Shaping a minibinder for an archaeal NusA-like factor

A phenylalanine on a loop is the only aromatic residue in this site, which lies on the NusA-like transcription termination signal-binding factor from a Candidatus Aenigmatarchaeota archaeon. Nearby are an isoleucine, a methionine and many charged or polar side chains. An 80-residue minibinder faces them with two helices.

Target sequence: MSVRDFDSNTINTMNLFEKHTHVSPRDCVLNENVYFVVEEGKAGLAIGKGGANIKKLQNLLKKRVRVFEHNANVVEFVKNMIPEAERVEANGTRVTVVIQQQDRGRVIGKGGENVKMIREILRRNSNVEELEVK

Starting binder: MNPEEEELIEGIKGLMARQTKRISEADKTDPVERRFLIRKTKRYIKVIEKIIEESENEKVRELAKKTREGLLKLLEKLES

Folding the sequences together gives this model.
Amino acid sequence: MSVRDFDSNTINTMNLFEKHTHVSPRDCVLNENVYFVVEEGKAGLAIGKGGANIKKLQNLLKKRVRVFEHNANVVEFVKNMIPEAERVEANGTRVTVVIQQQDRGRVIGKGGENVKMIREILRRNSNVEELEVK
Amino acid sequence: MNPEEEELIEGIKGLMARQTKRISEADKTDPVERRFLIRKTKRYIKVIEKIIEESENEKVRELAKKTREGLLKLLEKLES
């Protein structure tokens, strides 16, 4: 998957997120969905009570919105992005995630789109170069 | 000025404010964090340069040029 260039839509999207959640995003990646990365401890505030903030953003953006919590510990960061993981192991710049077969479709996403964006987020926000989903 | 141009001005201001604050608060001794900040600043500069090239609105271009100068100064500090 090619990563879309950072453009004026991304600038406006980050501004909209901050306006409605009162959380400053660390990073934002756009494709069919919108993926926000927020600092550790901020995901609950960004999502809002009953998911209210995210539901509003999805309506305004006409896209599904995902919020991931950054963590300087790569294992924790991956667990935040793939809560389905039974096990996460890091070795240098390689991370391996073990998931149950029944969760693979959700984790991988249609056409591999979700896992591609998770890989891009890791590349931007950590030292991870390879993500293997077993 | 049309609503899209007004929204873009607010977006540019938000970009600069968020990046300035993040760099001021970051642990720049962490090489992963420093790399993230450098790369993000460079991506913002590219977007701002495209806005300067493409915008027909003088106020947008003026703000974008000032923002580019600010981002370049931030980048210089990060790379020094």
């Amino acid at each position: 998957m090619s990563v879309r260039d950072f453009d004026s839509n991304t600038i406006n999207t980050m501004n909209l997120f901050e306006k409605h959640t009162h959380v400053s995003p660390r990073d934002c990646v756009l494709n069919e969905n919108v993926y926000f990365v927020v600092e550790e401890g901020k995901a609950g505030l960004a999502i809002g009570k009953g998911g209210a903030n995210i539901k509003k953003l999805q309506n305004l953006l006409k896209k599904r919105v995902r919020v991931f919590e950054h963590n300087a510990n790569v294992v924790e960061f991956v667990k935040n992005m793939i809560p389905e993981a039974e096990r996460v192991e890091a070795n240098g710049t390689r991370v391996t995630v073990v998931i149950q077969q029944q969760d693979r479709g959700r984790v991988i996403g249609k056409g591999g789109e979700n896992v591609k964006m998770i890989r891009e987020i890791l590349r931007r926000n950590s030292n991870v170069e390879e993500l293997e989903v077993k | 000025m049309n609503p899209e141009e007004e929204e873009l001005i607010e977006g540019i201001k938000g970009l600069m404010a968020r990046q300035t604050k993040r760099i001021s608060e970051a642990d720049k001794t962490d090489p992963v964090e420093r790399r993230f900040l450098i790369r993000k600043t460079k991506r913002y500069i590219k977007v701002i340069e495209k806005i300067i090239e493409e915008s027909e609105n003088e106020k947008v271009r003026e703000l974008a040029k000032k923002t580019r100068e600010g981002l370049l100064k931030l980048l210089e500090k990060l790379e020094s």

All structures and binding changes here are computed, and none has been checked by experiment. Each step makes swaps in the template, the best design so far, and is judged against it. Residues belong to the binder unless marked as the target's.

Step 1. Problem: What would you expect from L15M+F36Q? Solution: Expect much weaker binding, so the template stays. In helix 1, M15 touches target I11 as leucine does. In helix 2, Q36 keeps target N125 and hydrogen-bonds to the target S126 backbone, but gives up the ring's contact with target R26. R22 loses its salt bridge to target E39, and R35 its backbone bond to target S126. Either swap could be responsible.

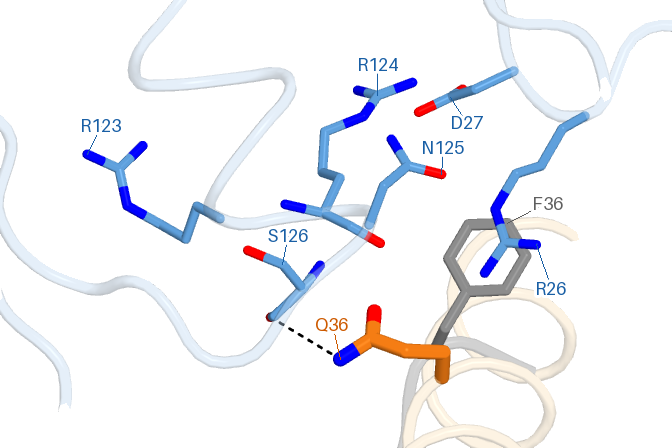
F36Q near target R26, N125 and S126, with the old side chain gray, the new one orange and target residues blue. Here and below, any dashes link polar atoms that lie close in one sampled model; the text counts only contacts that most of the models share.

Step 2. Problem: Does R18I+R43K strengthen the binder's hold? Solution: No, predicted binding is far weaker, and the template stands. R18, in helix 1, lies against target M14 and P25, hydrogen-bonds to target N15 and pairs with target E18. Isoleucine can supply neither polar link. R43, in helix 2, rests against target F6 and R124. The variant cannot be placed reliably, so its contacts are unknown.

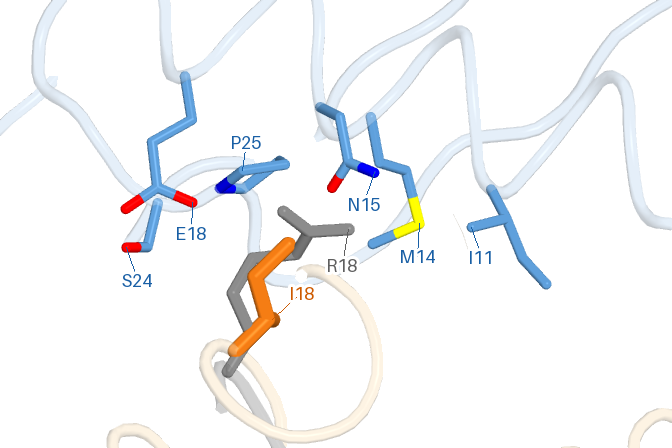
R18I with target M14, N15, E18 and P25.

Step 3. Problem: Is the binder worse after L15S+E33K? Solution: Yes, it is predicted to bind much worse and is dropped. Serine removes most of the nonpolar side chain that meets target I11, while lysine reverses the helix 2 charge that pairs with target R26. Both are plausible costs, but the model finds no trustworthy arrangement in which to inspect them.

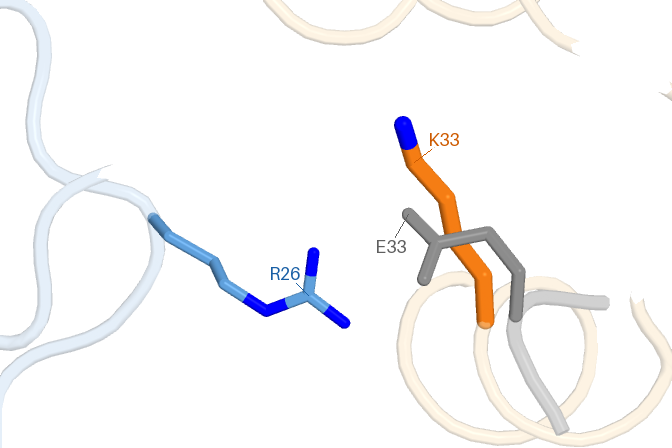
E33K beside target R26, with the variant laid onto the earlier design's pose.

Step 4. Problem: Is G11A+F36V predicted to be the better binder? Solution: Yes, and it becomes the template. Glycine in helix 1 only grazes the target, whereas alanine's methyl settles against target I11 and N12; alanine also generally stabilizes helices. V36 keeps target N125 but leaves target R26. V32 gains target N127, and R35 loses its backbone bond. Snugger contact at position 11 may explain the gain, though neither swap is tried alone.

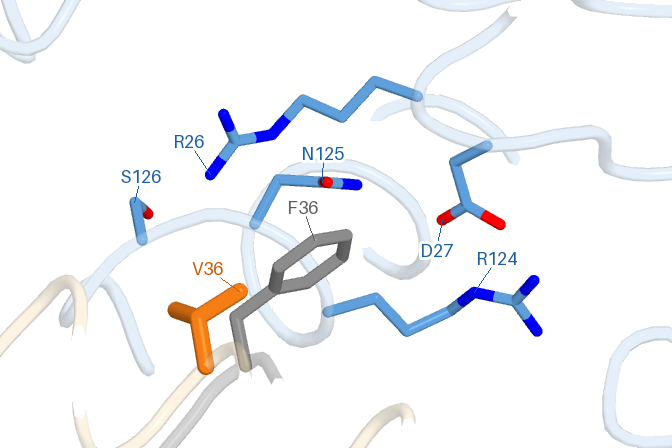
F36V near target R26, N125 and S126.

Step 5. Problem: Is complex formation favored or disfavored by R18A+E33A? Solution: Strongly disfavored in the prediction, so the template is kept. Alanines cannot form the salt bridges from R18 to target E18 and from E33 to target R26, and they offer far less surface. Those losses probably matter, although no dependable model of this complex emerges.

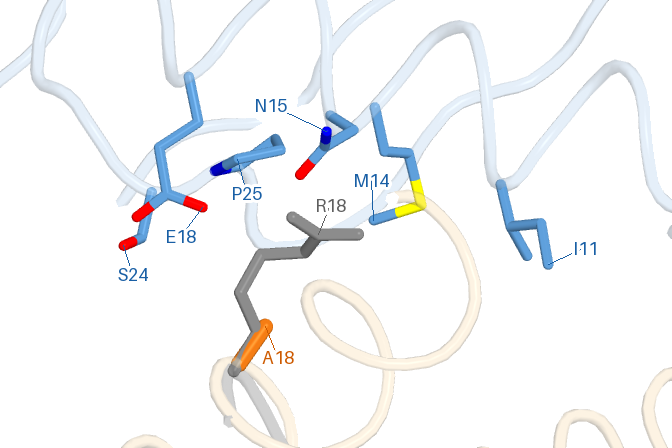
R18A near target M14, E18 and P25, with the variant superimposed on the earlier pose.

Step 6. Problem: How does E7M+K40F affect affinity? Solution: Predicted affinity rises sharply, and this is the new template. M7, in helix 1, retains contact with target N12. In helix 2, K40 pairs with target D27 but sits near the positive target R124. F40 trades both interactions for broad contact with target F6, D27, R124 and N125, and R39 gains a hydrogen bond to the target S126 backbone. Added packing and relief of repulsion may help, but M7 could also contribute.

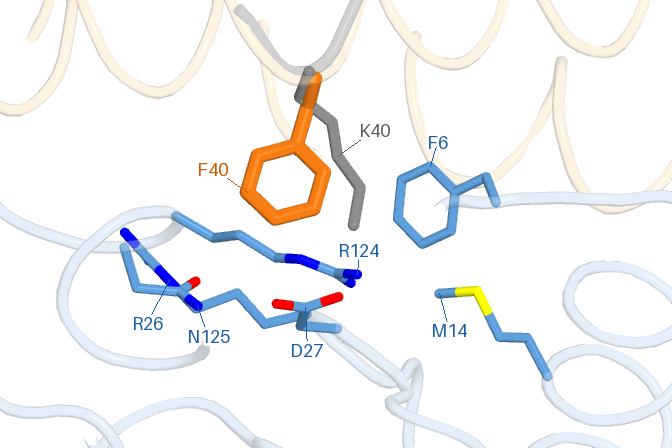
K40F among target F6, D27, R124 and N125.

Step 7. Problem: What should follow from R18I+Y44W? Solution: Expect a large drop in binding; neither swap is kept. I18 still touches target M14, E18 and P25, but lacks the salt bridge and the hydrogen bond to target N15. In helix 2, W44 reaches target I11 and M14 instead of target F6, which R43 also leaves. New polar links from R39 and R43 evidently fail to compensate.

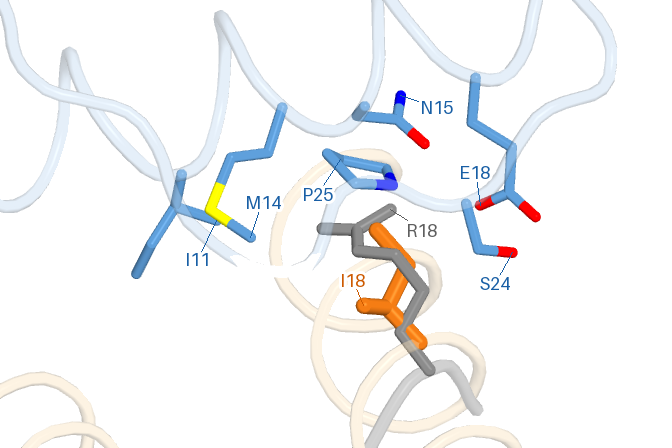
R18I facing target M14, N15, E18 and P25.

Step 8. Problem: Does V36F+F40V tighten binding? Solution: No, predicted binding stays about level, and the template remains. V40 makes no lasting contact, while the restored F36 meets target R26 and N125. R22 regains its bridge to target E39, and R35 its backbone bond. These gains may offset the ring lost from position 40.

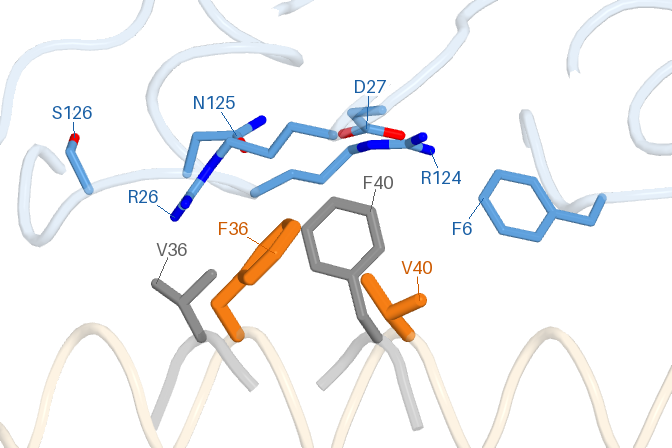
V36F+F40V with target F6, R26, D27 and N125.

Step 9. Problem: Does K21D+E33R make a worse binder? Solution: Yes, far worse by prediction, so it is set aside. Position 21, in helix 1, has no stable target contact either way. R33 replaces the salt bridge to target R26 with a close meeting of positive charges. Repulsion is a likely cost, though aspartate could also weaken its helix.

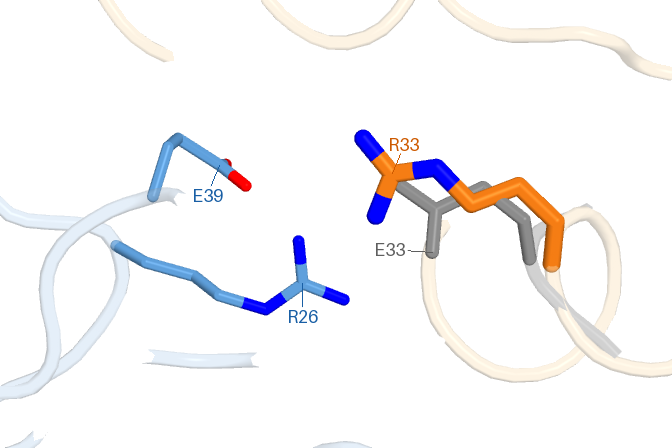
E33R near target R26 and E39.

Step 10. Problem: Is A11N+R43Q predicted to bind better? Solution: No, it is comparable, and the template holds. N11 exchanges contact with target I11 for hydrogen bonds to target N12 and N15. Q43 only brushes target F6, losing arginine's salt bridge to target D5 but also its close approach to the like-charged target R124. Gains and losses may cancel.

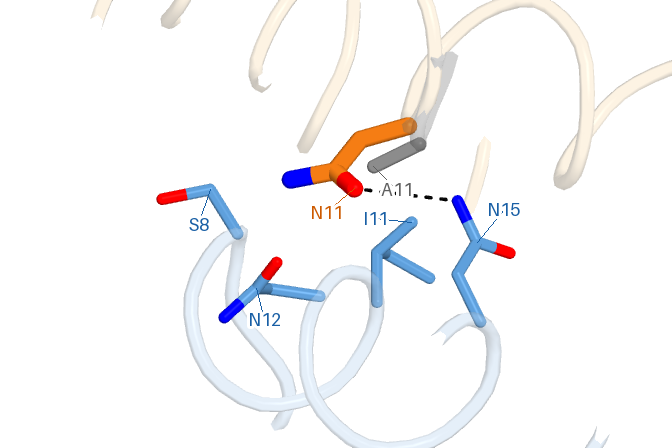
A11N beside target I11, N12 and N15.

Step 11. Problem: Does F40M+R43G favor or disfavor the complex? Solution: Neither, in the prediction, and the template is unchanged. Flexible, nonpolar M40 keeps target F6 and D27 but lets go of target R124 and N125. G43 scarcely reaches the target. Together with step 10, this suggests that R43 contributes little overall.

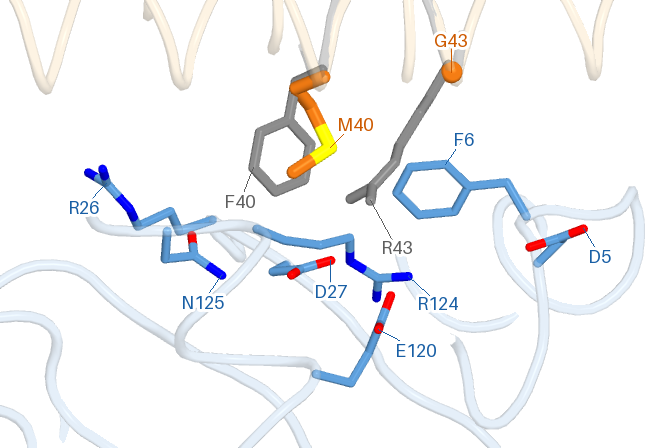
F40M+R43G near target D5, F6, D27 and R124.

Step 12. Problem: What does E33K+R35Y do to affinity? Solution: There is no clear predicted effect, and neither swap is adopted. K33 loses the bridge to target R26 without finding another partner. Position 35, in helix 2, only skims the target with either side chain, and R39 loses its bond to target S126. The bridge is therefore not always required. Unlike R33, this lysine shows no close approach to target R26, which may explain the tolerance.

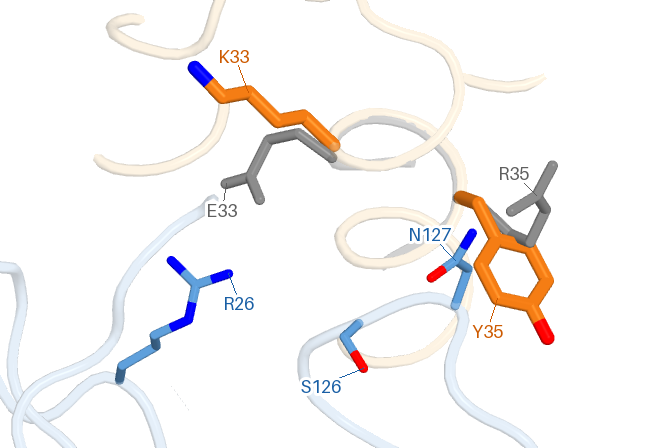
E33K+R35Y with target R26, S126 and N127.

Step 13. Problem: What would you expect of R18E+F40A? Solution: Expect far weaker binding, leaving the template in place. The binder's new glutamate touches only target S24 and carries the same charge as target E18, arginine's partner. A40 is too short to maintain contact. Since position 40 also loses its contacts in step 8 with little net effect, position 18 is the likelier cause.

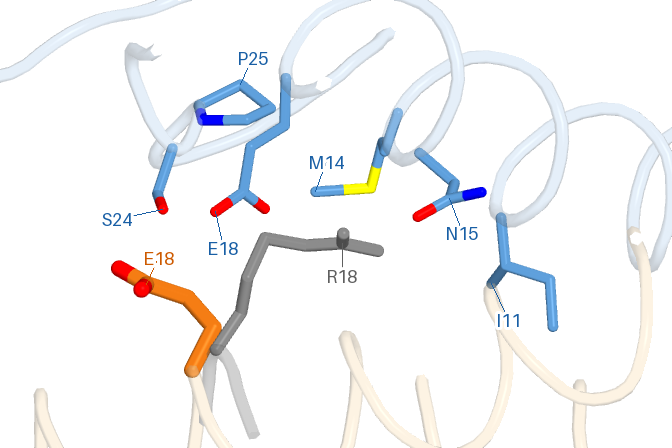
R18E near target M14, N15, E18 and S24.

Step 14. Problem: Does V32I+E33Y give a firmer hold? Solution: No, modelled binding weakens greatly, and the template stays. In helix 2, I32 meets target S126 and N127 just as valine does. Y33 abandons the bridge to target R26 and merely grazes target A72. Because step 12 tolerates losing that bridge, the contacts do not fully explain this drop.

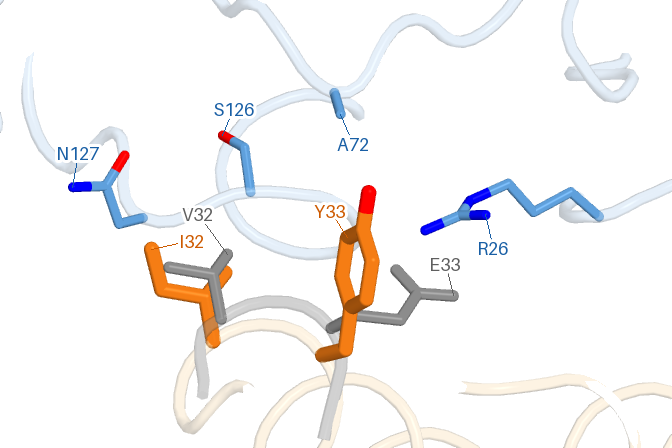
V32I+E33Y with target R26, A72, S126 and N127.

Step 15. Problem: Is the binder worse with V32E+F40Y? Solution: Yes, much worse in the prediction, and it is discarded. E32 keeps valine's neighbors and bonds to the target N127 backbone, while Y40 hydrogen-bonds to target D27 and N125. However, E33 loses its salt bridge and R39 its bond to target S126. Stripping water from the added polar groups may cost more than their bonds repay.

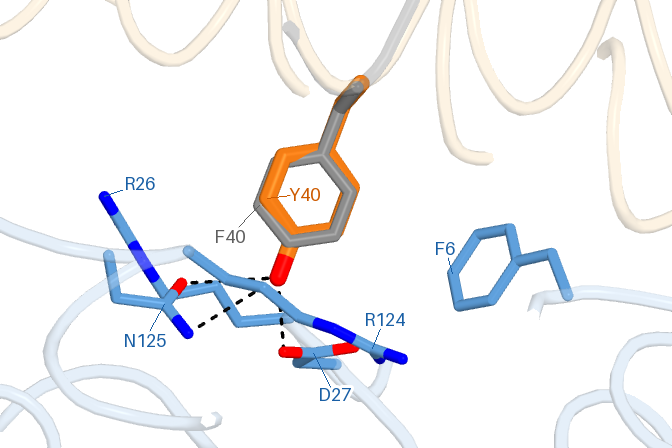
F40Y among target F6, D27, R124 and N125.

Step 16. Problem: Is L15Y+R18Q predicted to outperform the template? Solution: No, it is far worse and is not kept. The binder shifts on the target. Bulky Y15 loses target I11, and neutral Q18 retains only target S24. R39's backbone bonds also disappear. Altering neighboring contacts on helix 1 may unseat the whole interface.

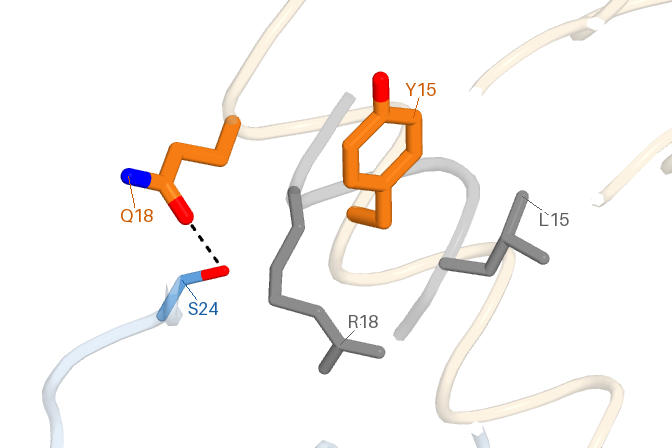
L15Y+R18Q with target S24, the old binder laid onto the new pose.

Step 17. Problem: Is the complex favored or disfavored by E10D+F40Q? Solution: Neither; the prediction hardly moves, so the template stands. Position 10, in helix 1, stays peripheral. Q40 replaces the ring's packing with a hydrogen bond to the target R26 backbone. R39 loses its backbone bonds, but A11 gains target N15 and V36 gains target R124, perhaps making up the difference.

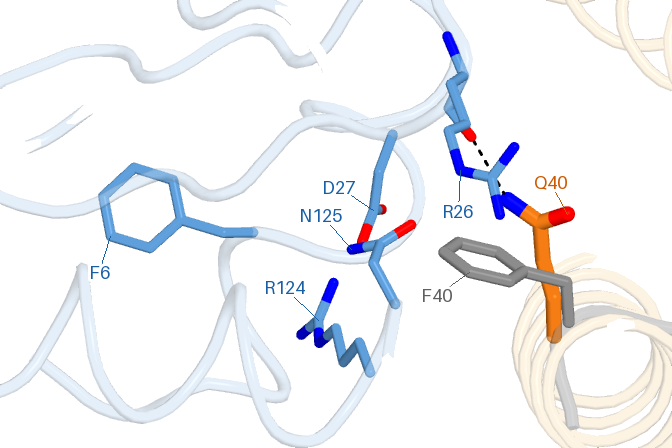
F40Q near target F6, R26, D27 and R124.

Step 18. Problem: How does R39G+Y44F change affinity? Solution: Predicted affinity increases, and this becomes the template. G39, in helix 2, gives up hydrogen bonds to the backbone of target R123 and S126, though R35 now bonds to the latter. Without tyrosine's hydroxyl, F44 keeps target F6 and adds target I11 and M14. L8 also reaches target I11, and E10 gains a backbone hydrogen bond with target N15. Better nonpolar packing is a plausible cause, but the swaps are not separated.

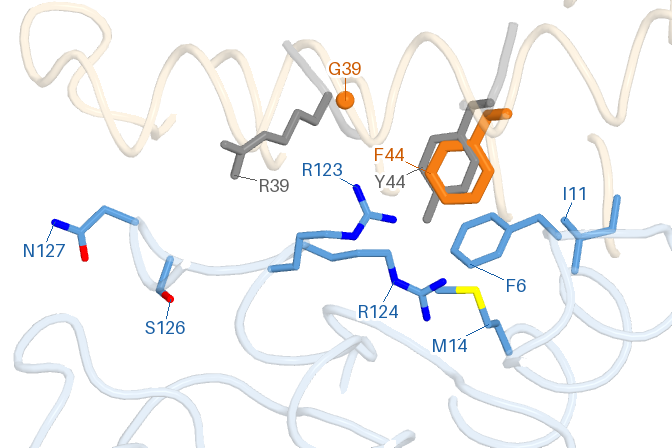
R39G+Y44F with target F6, I11, M14, R123 and S126.

The best design overall comes from step 18. It carries E7M+G11A+F36V+R39G+K40F+Y44F and is predicted to bind far better than the start, with a confidently modelled interface.

Final binder: MNPEEEMLIEAIKGLMARQTKRISEADKTDPVERRVLIGFTKRFIKVIEKIIEESENEKVRELAKKTREGLLKLLEKLES

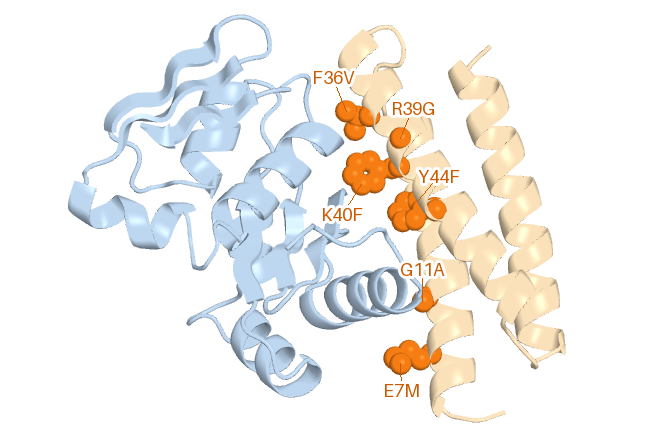
The whole final complex, with the target pale blue, the binder pale orange and side chains that differ from the start as orange spheres.

What does this target want? The predictions favor arginine at position 18, combining contact with target M14, a hydrogen bond to target N15 and a salt bridge to target E18. Every variant replacing it fares far worse, though each carries a second swap. They also favor nonpolar cover over target F6, I11 and M14, supplied by L8, A11, L15, F40, F44 and V47, with M7 alongside at target N12. Phenylalanine at 40 makes broad contact, yet valine, methionine and glutamine are tolerated in particular pairings. Valines at 32 and 36 suit the stretch from target R124 to N127, and glutamate is the safest choice at 33, opposite target R26. The arginines at 39 and 43 appear dispensable.

The predictions argue against replacing R18 or L15, setting arginine against target R26 at position 33, and assuming that extra hydrogen bonds, as in V32E+F40Y, mean tighter binding.